# Substitutions in a minibinder against cystatin-A

The target is cystatin-A from Xenopus laevis: MSEWSETEPATPDIQDMIDELKPELERLSGTSFDHLHAVSYRMKHGSDAHTYLIKAHAPPNEFIHISLSLHGSHREVAPPQTGKTEDDPLEPY

The starting design is a 64-residue minibinder: QTLAEAYARYLRAYDLYTFLALKRQRGELSEAHEATYERAQDYVYGNAEEMQAVGRRLKRAAAQ

The two are predicted to dock like this:
């Protein structure tokens, strides 16, 4: 479980996570999003931290990559990578 | 559904639950997600012992 998964289609759990993250993602990017649609994700479940990389569609034409790390009772969200396309691969950053 | 897939689903639910629980403890959970929190909580608590055992089995198999 210490390896990054393959890219998988987003699930309702992933959508729920980014819905709750949306205000923080807006603060970190300086962008207002009407809605973020989870598209796909990769996960890494290490011994100390669980990390998700998430591709989301921000209508009309933007894709962003989100990095969420969970460390016990704490979470860290990296500044999202904006200006992505549908085809950009999910890579750790 | 395979054991690996079931375990991955459990881990996502666990991560969702812990993320929402922290927000709820701080009074920051949106009203729209109260039901989501309760479902995630119920799923995690109802499956914790079984899925921890599955996780150990999968970790052993991956080490071979």
């Amino acid at each position: 479980m210490s390896e990054w998964s393959e890219t998988e289609p987003a699930t309702p759990d992933i959508q729920d996570m980014i819905d709750e993250l949306k205000p923080e993602l807006e603060r970190l990017s300086g962008t207002s999003f009407d809605h973020l649609h989870a598209v796909s994700y990769r996960m890494k479940h290490g011994s100390d931290a669980h990390t998700y990389l998430i591709k989301a569609h921000a209508p009309p034409n933007e894709f962003i990559h989100i990095s969420l790390s969970l460390h016990g009772s704490h979470r860290e969200v990296a500044p999202p990578q904006t200006g992505k396309t549908e085809d950009d691969p999910l890579e750790p950053y | 559904q395979t054991l690996a897939e079931a375990y991955a689903r459990y881990l996502r639910a666990y991560d969702l639950y812990t993320f929402l629980a922290l927000k709820r403890q701080r009074g920051e959970l949106s009203e729209a997600h109260e039901a989501t929190y309760e479902r995630a909580q119920d799923y995690v608590y109802g499956n914790a012992e079984e899925m921890q055992a599955v996780g150990r089995r999968l970790k052993r198999a991956a080490a071979q």

The binder's first helix lies across a target helix and the neighbouring strands. Binder Leu11 and Asp15 face the strands, with Asp15 hydrogen bonding to target His45, His50 and Tyr52, while binder Arg12 bridges helix and strands. Binder Leu16 and Phe19 cover target Met17. Further along, binder Lys23, the connecting loop and His33 of the second helix gather around target Glu20. All structures and binding effects described here come from computation rather than measurement.

## 1. R12T

Binder Arg12 forms a salt bridge with target Asp13 and a hydrogen bond to Tyr41. With threonine there, predicted affinity is essentially unchanged, and the starting design stays. Thr12 packs against target Tyr52 and hydrogen bonds to it, perhaps offsetting the loss of arginine's contacts and several hydrogen bonds elsewhere.

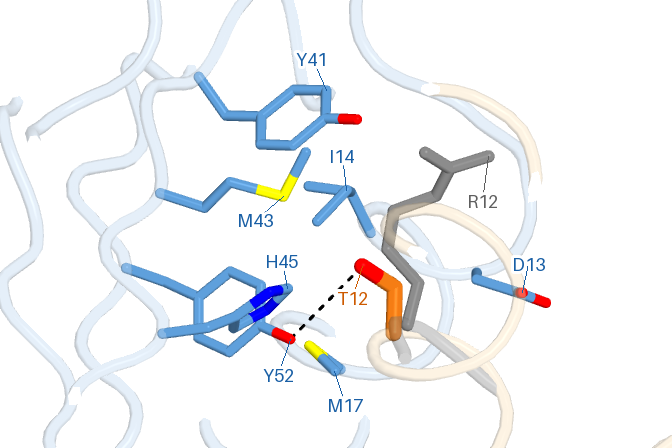
R12T near target Asp13, Tyr41 and Tyr52, with the old side chain gray, the new one orange and target residues blue. The close-ups each come from a single predicted structure, whose polar contacts are dashed; the description keeps to bonds found in a majority of the models.

## 2. L11M, L16K and F19L

In the first helix, Leu11 rests on target His45, Leu16 on Asp13, Asp16 and Met17, and Phe19 on Met17, Glu20, Leu21 and Arg75. The variant ranks worse than the start and has no reliable placement. A charge beside target Met17 could be costly, but the three effects cannot be separated.

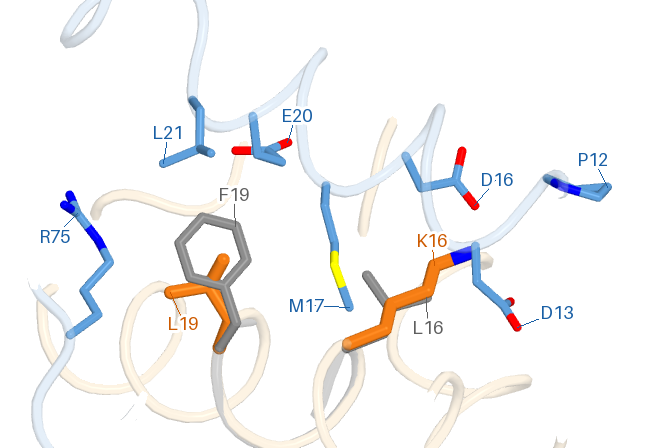
F19L and L16K, overlaid on the earlier pose, near target Asp16, Met17 and Leu21.

## 3. E28K

Glu28, in the binder's loop, only grazes target Glu20. Reversing its charge is predicted to be damaging. Lysine might seem suited to an acidic neighbour, but the complex cannot be modelled with confidence, and the contacts offer no explanation.

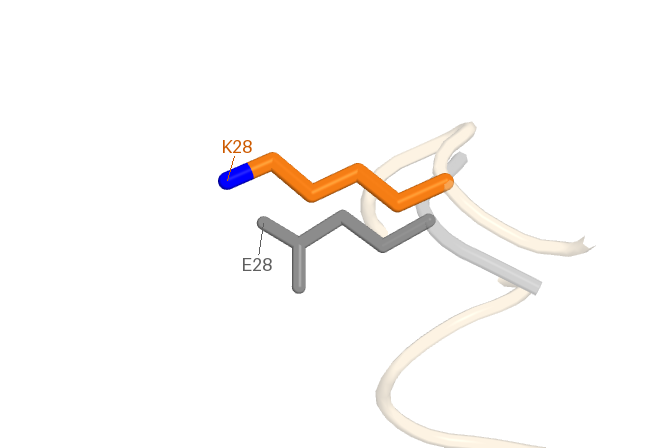
E28K, with no target residue near enough to be drawn.

## 4. A8R

Ala8, early in the first helix, makes slight contact with target Met43. With arginine, predicted affinity increases, and this becomes the best design so far. Arg8 forms a salt bridge with Glu8 in a target loop, so the gain probably comes from reaching a charge that alanine cannot.

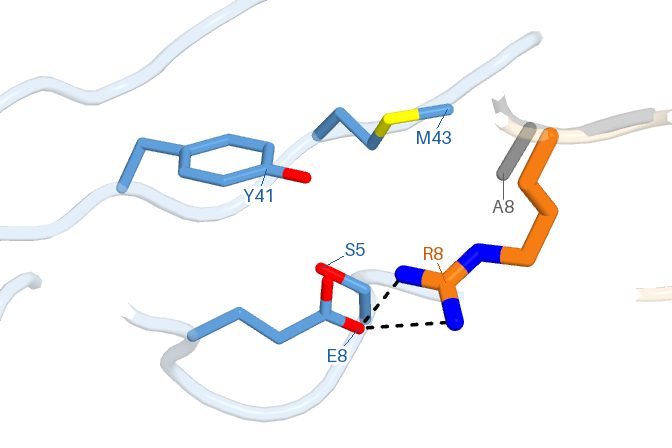
A8R near target Ser5, Glu8 and Met43.

## 5. R12T

This substitution returns, now alongside Arg8. Here binder Arg12 pairs with target Asp13, hydrogen bonds to Tyr41 and lies against Met43. Threonine is predicted to be tolerated, without an advantage, and is not kept. It nestles among target Asp13, Ile14 and Tyr52, while binder Tyr7 gains contact with target His45. Packing seems to compensate for the lost salt bridge.

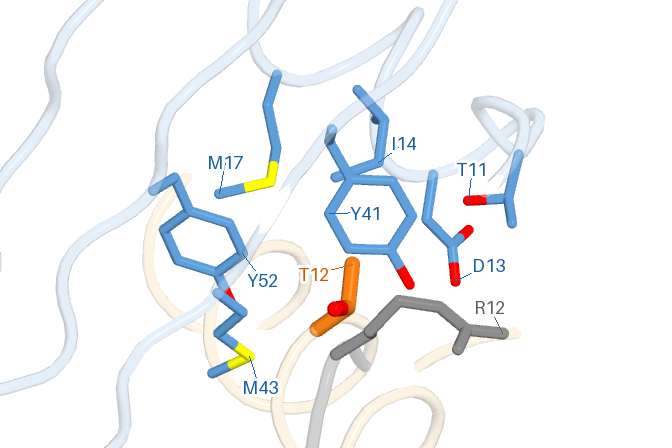
R12T near target Asp13, Ile14, Tyr41 and Tyr52.

## 6. L22F

Leu22, late in the first helix, sits against Ser73 in a target loop. The phenylalanine variant ranks far worse than the best design so far. No dependable pose emerges; a rigid ring may be too bulky for this edge of the site.

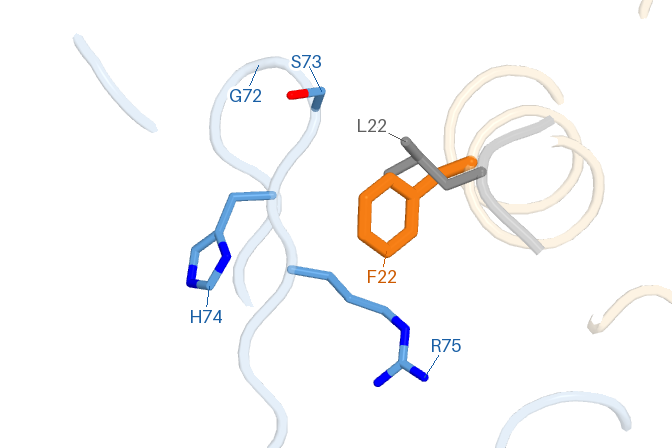
L22F, overlaid on the earlier pose, near target Ser73, His74 and Arg75.

## 7. A4E

Binder Ala4 has no persistent contact with the target. Glutamate leaves predicted affinity about the same and is not adopted. It finds no steady partner either, as fits a position outside the interface.

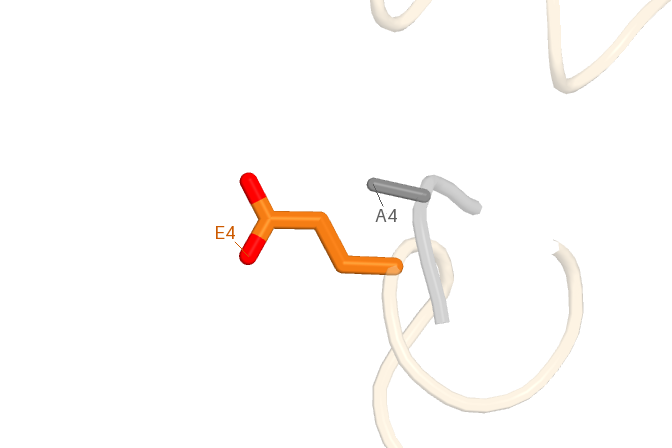
A4E, with no target residue within drawing range.

## 8. E28K

The loop substitution is repeated with Arg8 present, and binder Glu28 still just brushes target Glu20. The variant is expected to be a weaker binder than the best design so far. Its placement is again uncertain, and so slight an original contact does not account for the loss.

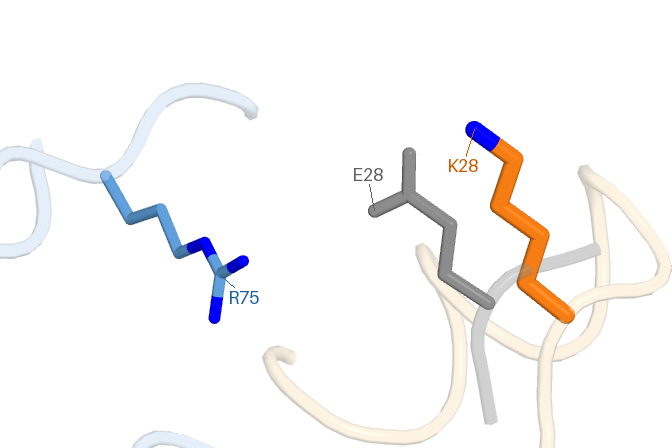
E28K near target Arg75.

## 9. H33N

His33, on the second helix, lies against target Asp16, Asp19 and Glu20 and hydrogen bonds to Glu20. With asparagine, predicted affinity decreases, so histidine stays. There is no trustworthy pose to inspect, but a small neutral amide may engage this acidic patch less well.

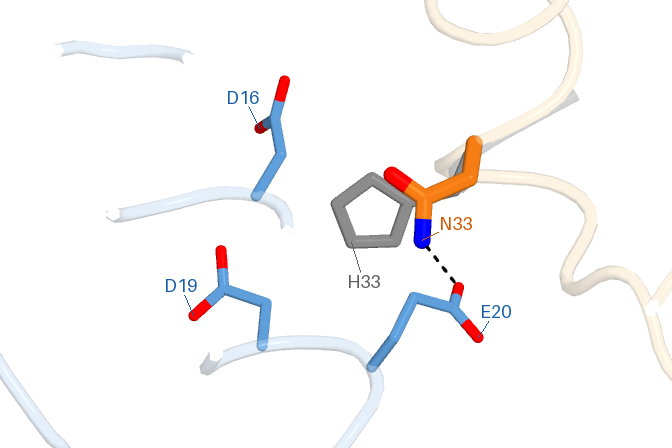
H33N near target Asp16, Asp19 and Glu20.

## 10. R12T, H33R and G55R

Binder Arg12 contacts target Asp13, Tyr41 and Met43, His33 faces the acidic patch, and Gly55 in the second helix has no steady target contact. This variant is predicted to bind far more tightly and becomes the best design so far, carrying all three substitutions forward.

Thr12 packs against target Asp13, Ile14 and Tyr52, Arg33 forms salt bridges with target Asp16, Asp19 and Glu20, and Arg55 finds no lasting partner. Charge complementarity at position 33 is an appealing explanation, since R12T alone made little difference. Neither new arginine is tested alone, however, so the credit belongs to the combination.

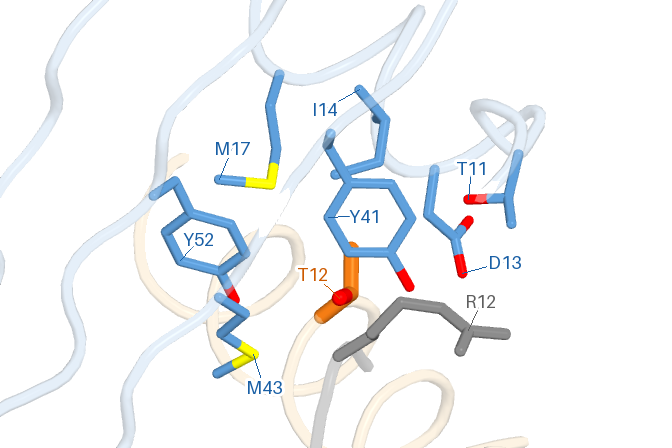
R12T near target Asp13, Ile14 and Tyr52.

## 11. L11Y

Binder Leu11 now fits against Met43, His45 and His50 on the target's strands. Tyrosine is predicted to be very damaging and is dropped. It keeps both histidine contacts and adds a backbone-mediated hydrogen bond with target Tyr52, but loses Met43, while binder Thr12 loses its packing on Tyr52. The larger ring probably disturbs a close fit.

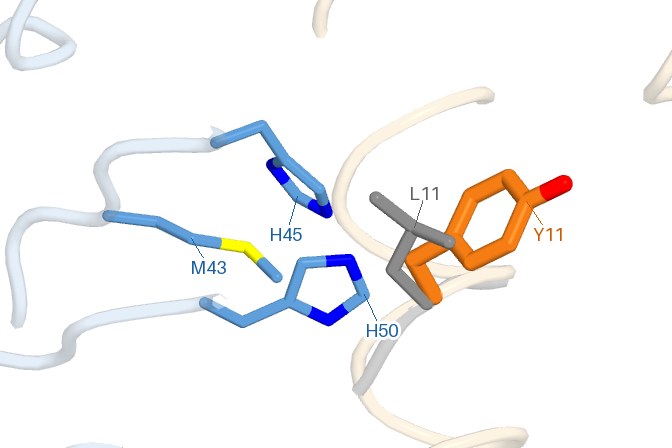
L11Y near target Met43, His45 and His50.

## 12. R33K

Binder Arg33 pairs with target Asp16, Asp19 and Glu20. Lysine ranks about the same, so arginine remains. Lys33 keeps only the Glu20 salt bridge, suggesting that a positive charge reaching this residue matters more than engaging the whole patch.

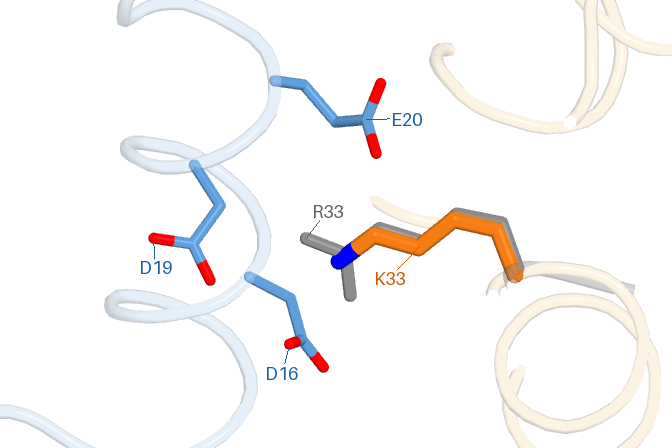
R33K near target Asp16, Asp19 and Glu20.

## 13. T12L

Binder Thr12 is tucked among target Asp13, Ile14 and Tyr52. With leucine, predicted affinity decreases sharply, and threonine stays. Leu12 touches the same residues, but binder Tyr7 loses target His45 and binder Leu11 loses Met43 and His50. Since the longer arginine was accommodated earlier, size alone is an unlikely cause; leucine's branched, nonpolar end may shift the helix on the strands.

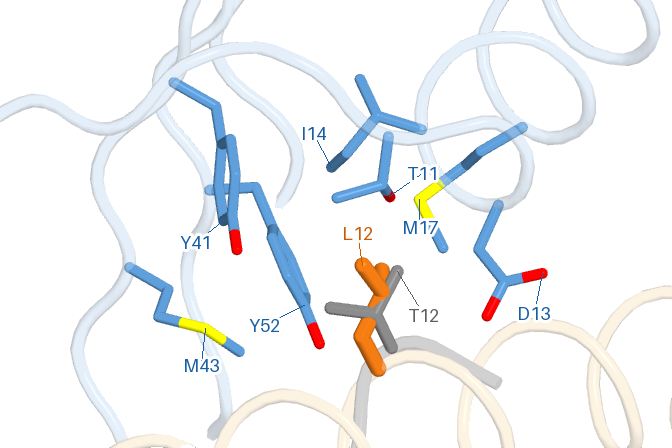
T12L near target Asp13, Ile14 and Tyr52.

## 14. E5N

Binder Glu5 sits close to target Glu8, a pairing of like charges. The asparagine variant is predicted to bind more weakly and is set aside. Asn5 hardly touches Glu8, and removing a repulsion ought to help, so the contacts leave this unexplained. Asparagine's lower helix propensity is one possibility.

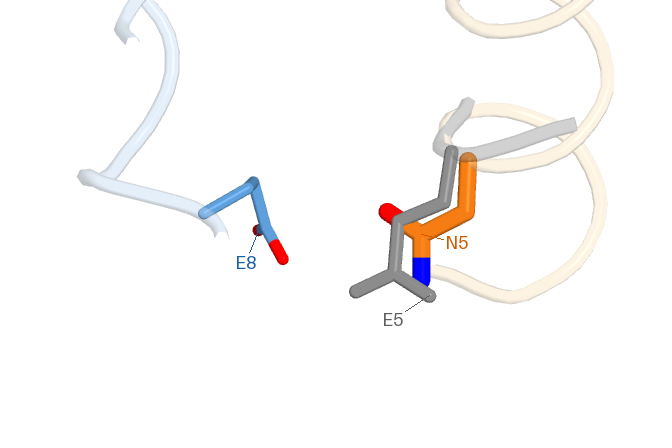
E5N near target Glu8.

## 15. R8A

Binder Arg8 lies against target Ser5 and Met43 and pairs with Glu8. Restoring alanine is expected to give a much weaker binder, so arginine is retained. Ala8 keeps only Met43, and binder Tyr7 and Leu11 lose contact with target His45 and Met43, respectively. Together with variant 4, this suggests that arginine anchors this end of the helix.

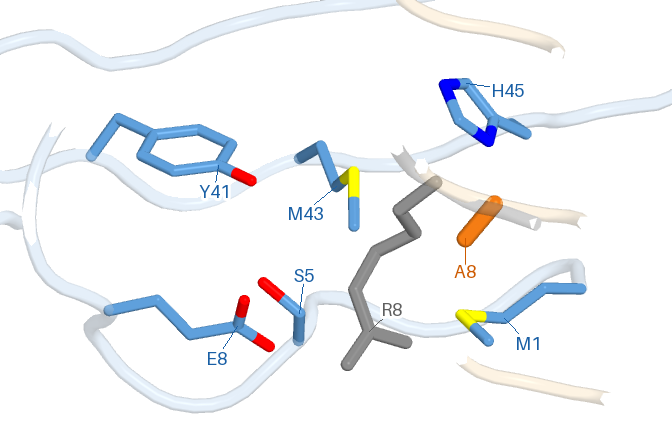
R8A near target Ser5, Glu8 and Met43.

## 16. E5N, L11F and A13P

In the first helix, Glu5 lies near target Glu8, Leu11 meets Met43, His45 and His50, and Ala13 skims Asp13. The combination ranks far worse than the best design so far and yields no convincing pose. Proline can break a helix, and both E5N and a ring at position 11 fared poorly before, but no single cause can be assigned.

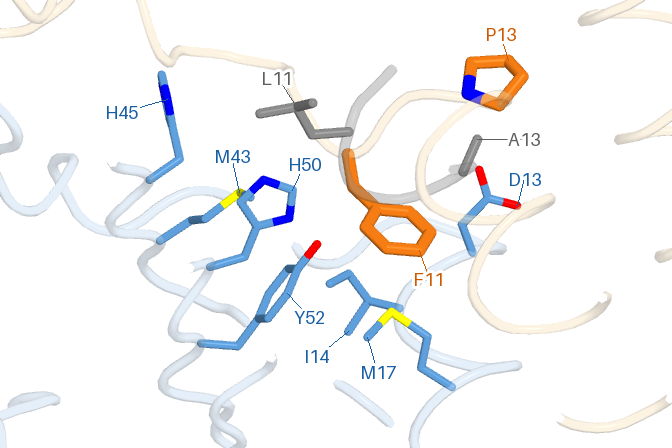
L11F and A13P, overlaid on the earlier pose, near target Asp13, Met43 and His45.

## 17. F19M

Binder Phe19 now contacts target Met17, Leu21, Leu68, Leu70 and Arg75, a largely hydrophobic surface between helix and strands. Methionine is predicted to be advantageous and joins the best design so far. Met19 touches only Met17 and Leu21, while binder Arg33 gains packing on target Glu20 and loses its bridge to Asp16. The reduced contacts do not explain the gain, though a flexible chain may settle here more easily than a ring.

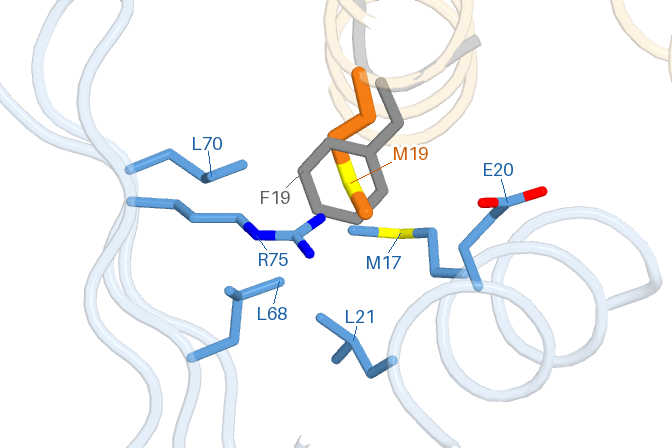
F19M near target Met17, Leu21, Leu68 and Leu70.

## 18. L16I

Binder Leu16 rests on Asp13, Asp16 and Met17 of the target helix. With isoleucine, predicted affinity decreases, so leucine stays. Ile16 has the same partners, but binder Met19 loses target Met17. Branching closer to the backbone may upset the neighbouring packing.

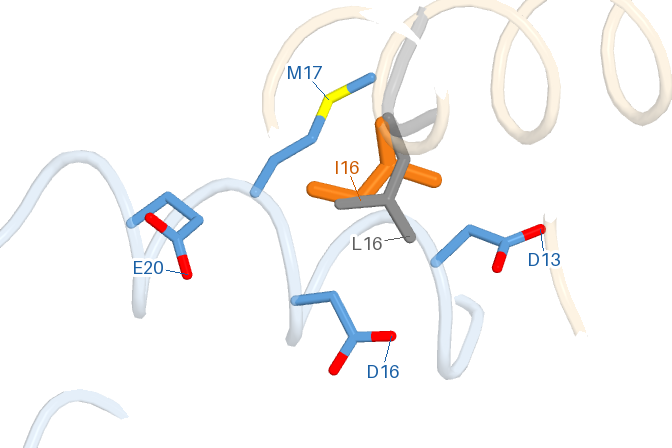
L16I near target Asp13, Asp16 and Met17.

## 19. R9V, L22N and T36K

Binder Arg9 touches target Thr11, Leu22 touches Ser73, and Thr36 on the second helix touches Asp16. The variant is predicted to bind more weakly and is not kept. Lys36 adds a salt bridge to Asp16, but Val9 and Asn22 have no steady target contacts. Those losses may outweigh the new bridge, although none of the substitutions is isolated.

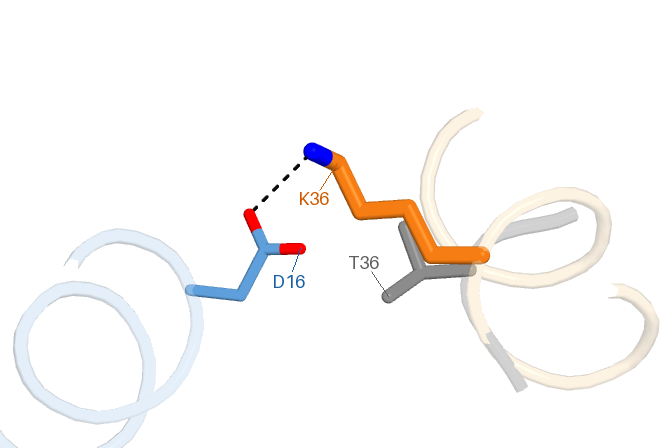
T36K near target Asp16.

## What this target wants from a binder

The best design overall is variant 17, which carries A8R, R12T, F19M, H33R and G55R: QTLAEAYRRYLTAYDLYTMLALKRQRGELSEAREATYERAQDYVYGNAEEMQAVRRRLKRAAAQ

It ranks far better than the start, and its interface is predicted with confidence.

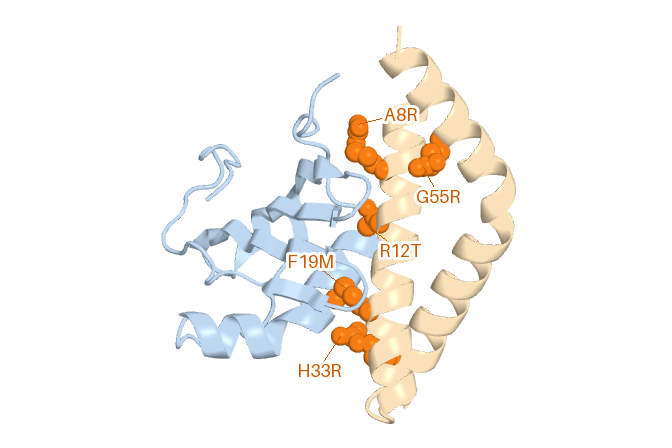
The final complex, with the target pale blue, the binder pale orange and side chains that differ from the start shown as orange spheres.

The predictions favor a closely fitted first helix with positive charge at both ends of the interface. Binder position 8 suits arginine, reaching target Glu8. Position 33 suits arginine or lysine, joining binder Lys23 in pairing with target Glu20.

Between these, the predictions favor leucine at binder position 11 against the strands, leucine at 16 against the target helix, and methionine at 19 against target Met17 and Leu21. Position 12 accepts threonine or, in the earlier designs, arginine. Binder Asp15 hydrogen bonds to target His50 and Tyr52 in both the starting and final designs, though its importance is untested.

The substitutions to avoid, on these predictions, are aromatic rings at binder positions 11 and 22, alanine at 8, leucine at 12, isoleucine at 16, lysine at 28, and asparagine at 5 or 33. Throughout the hydrophobic centre, the fit of a side chain appears to matter more than how many target residues it touches.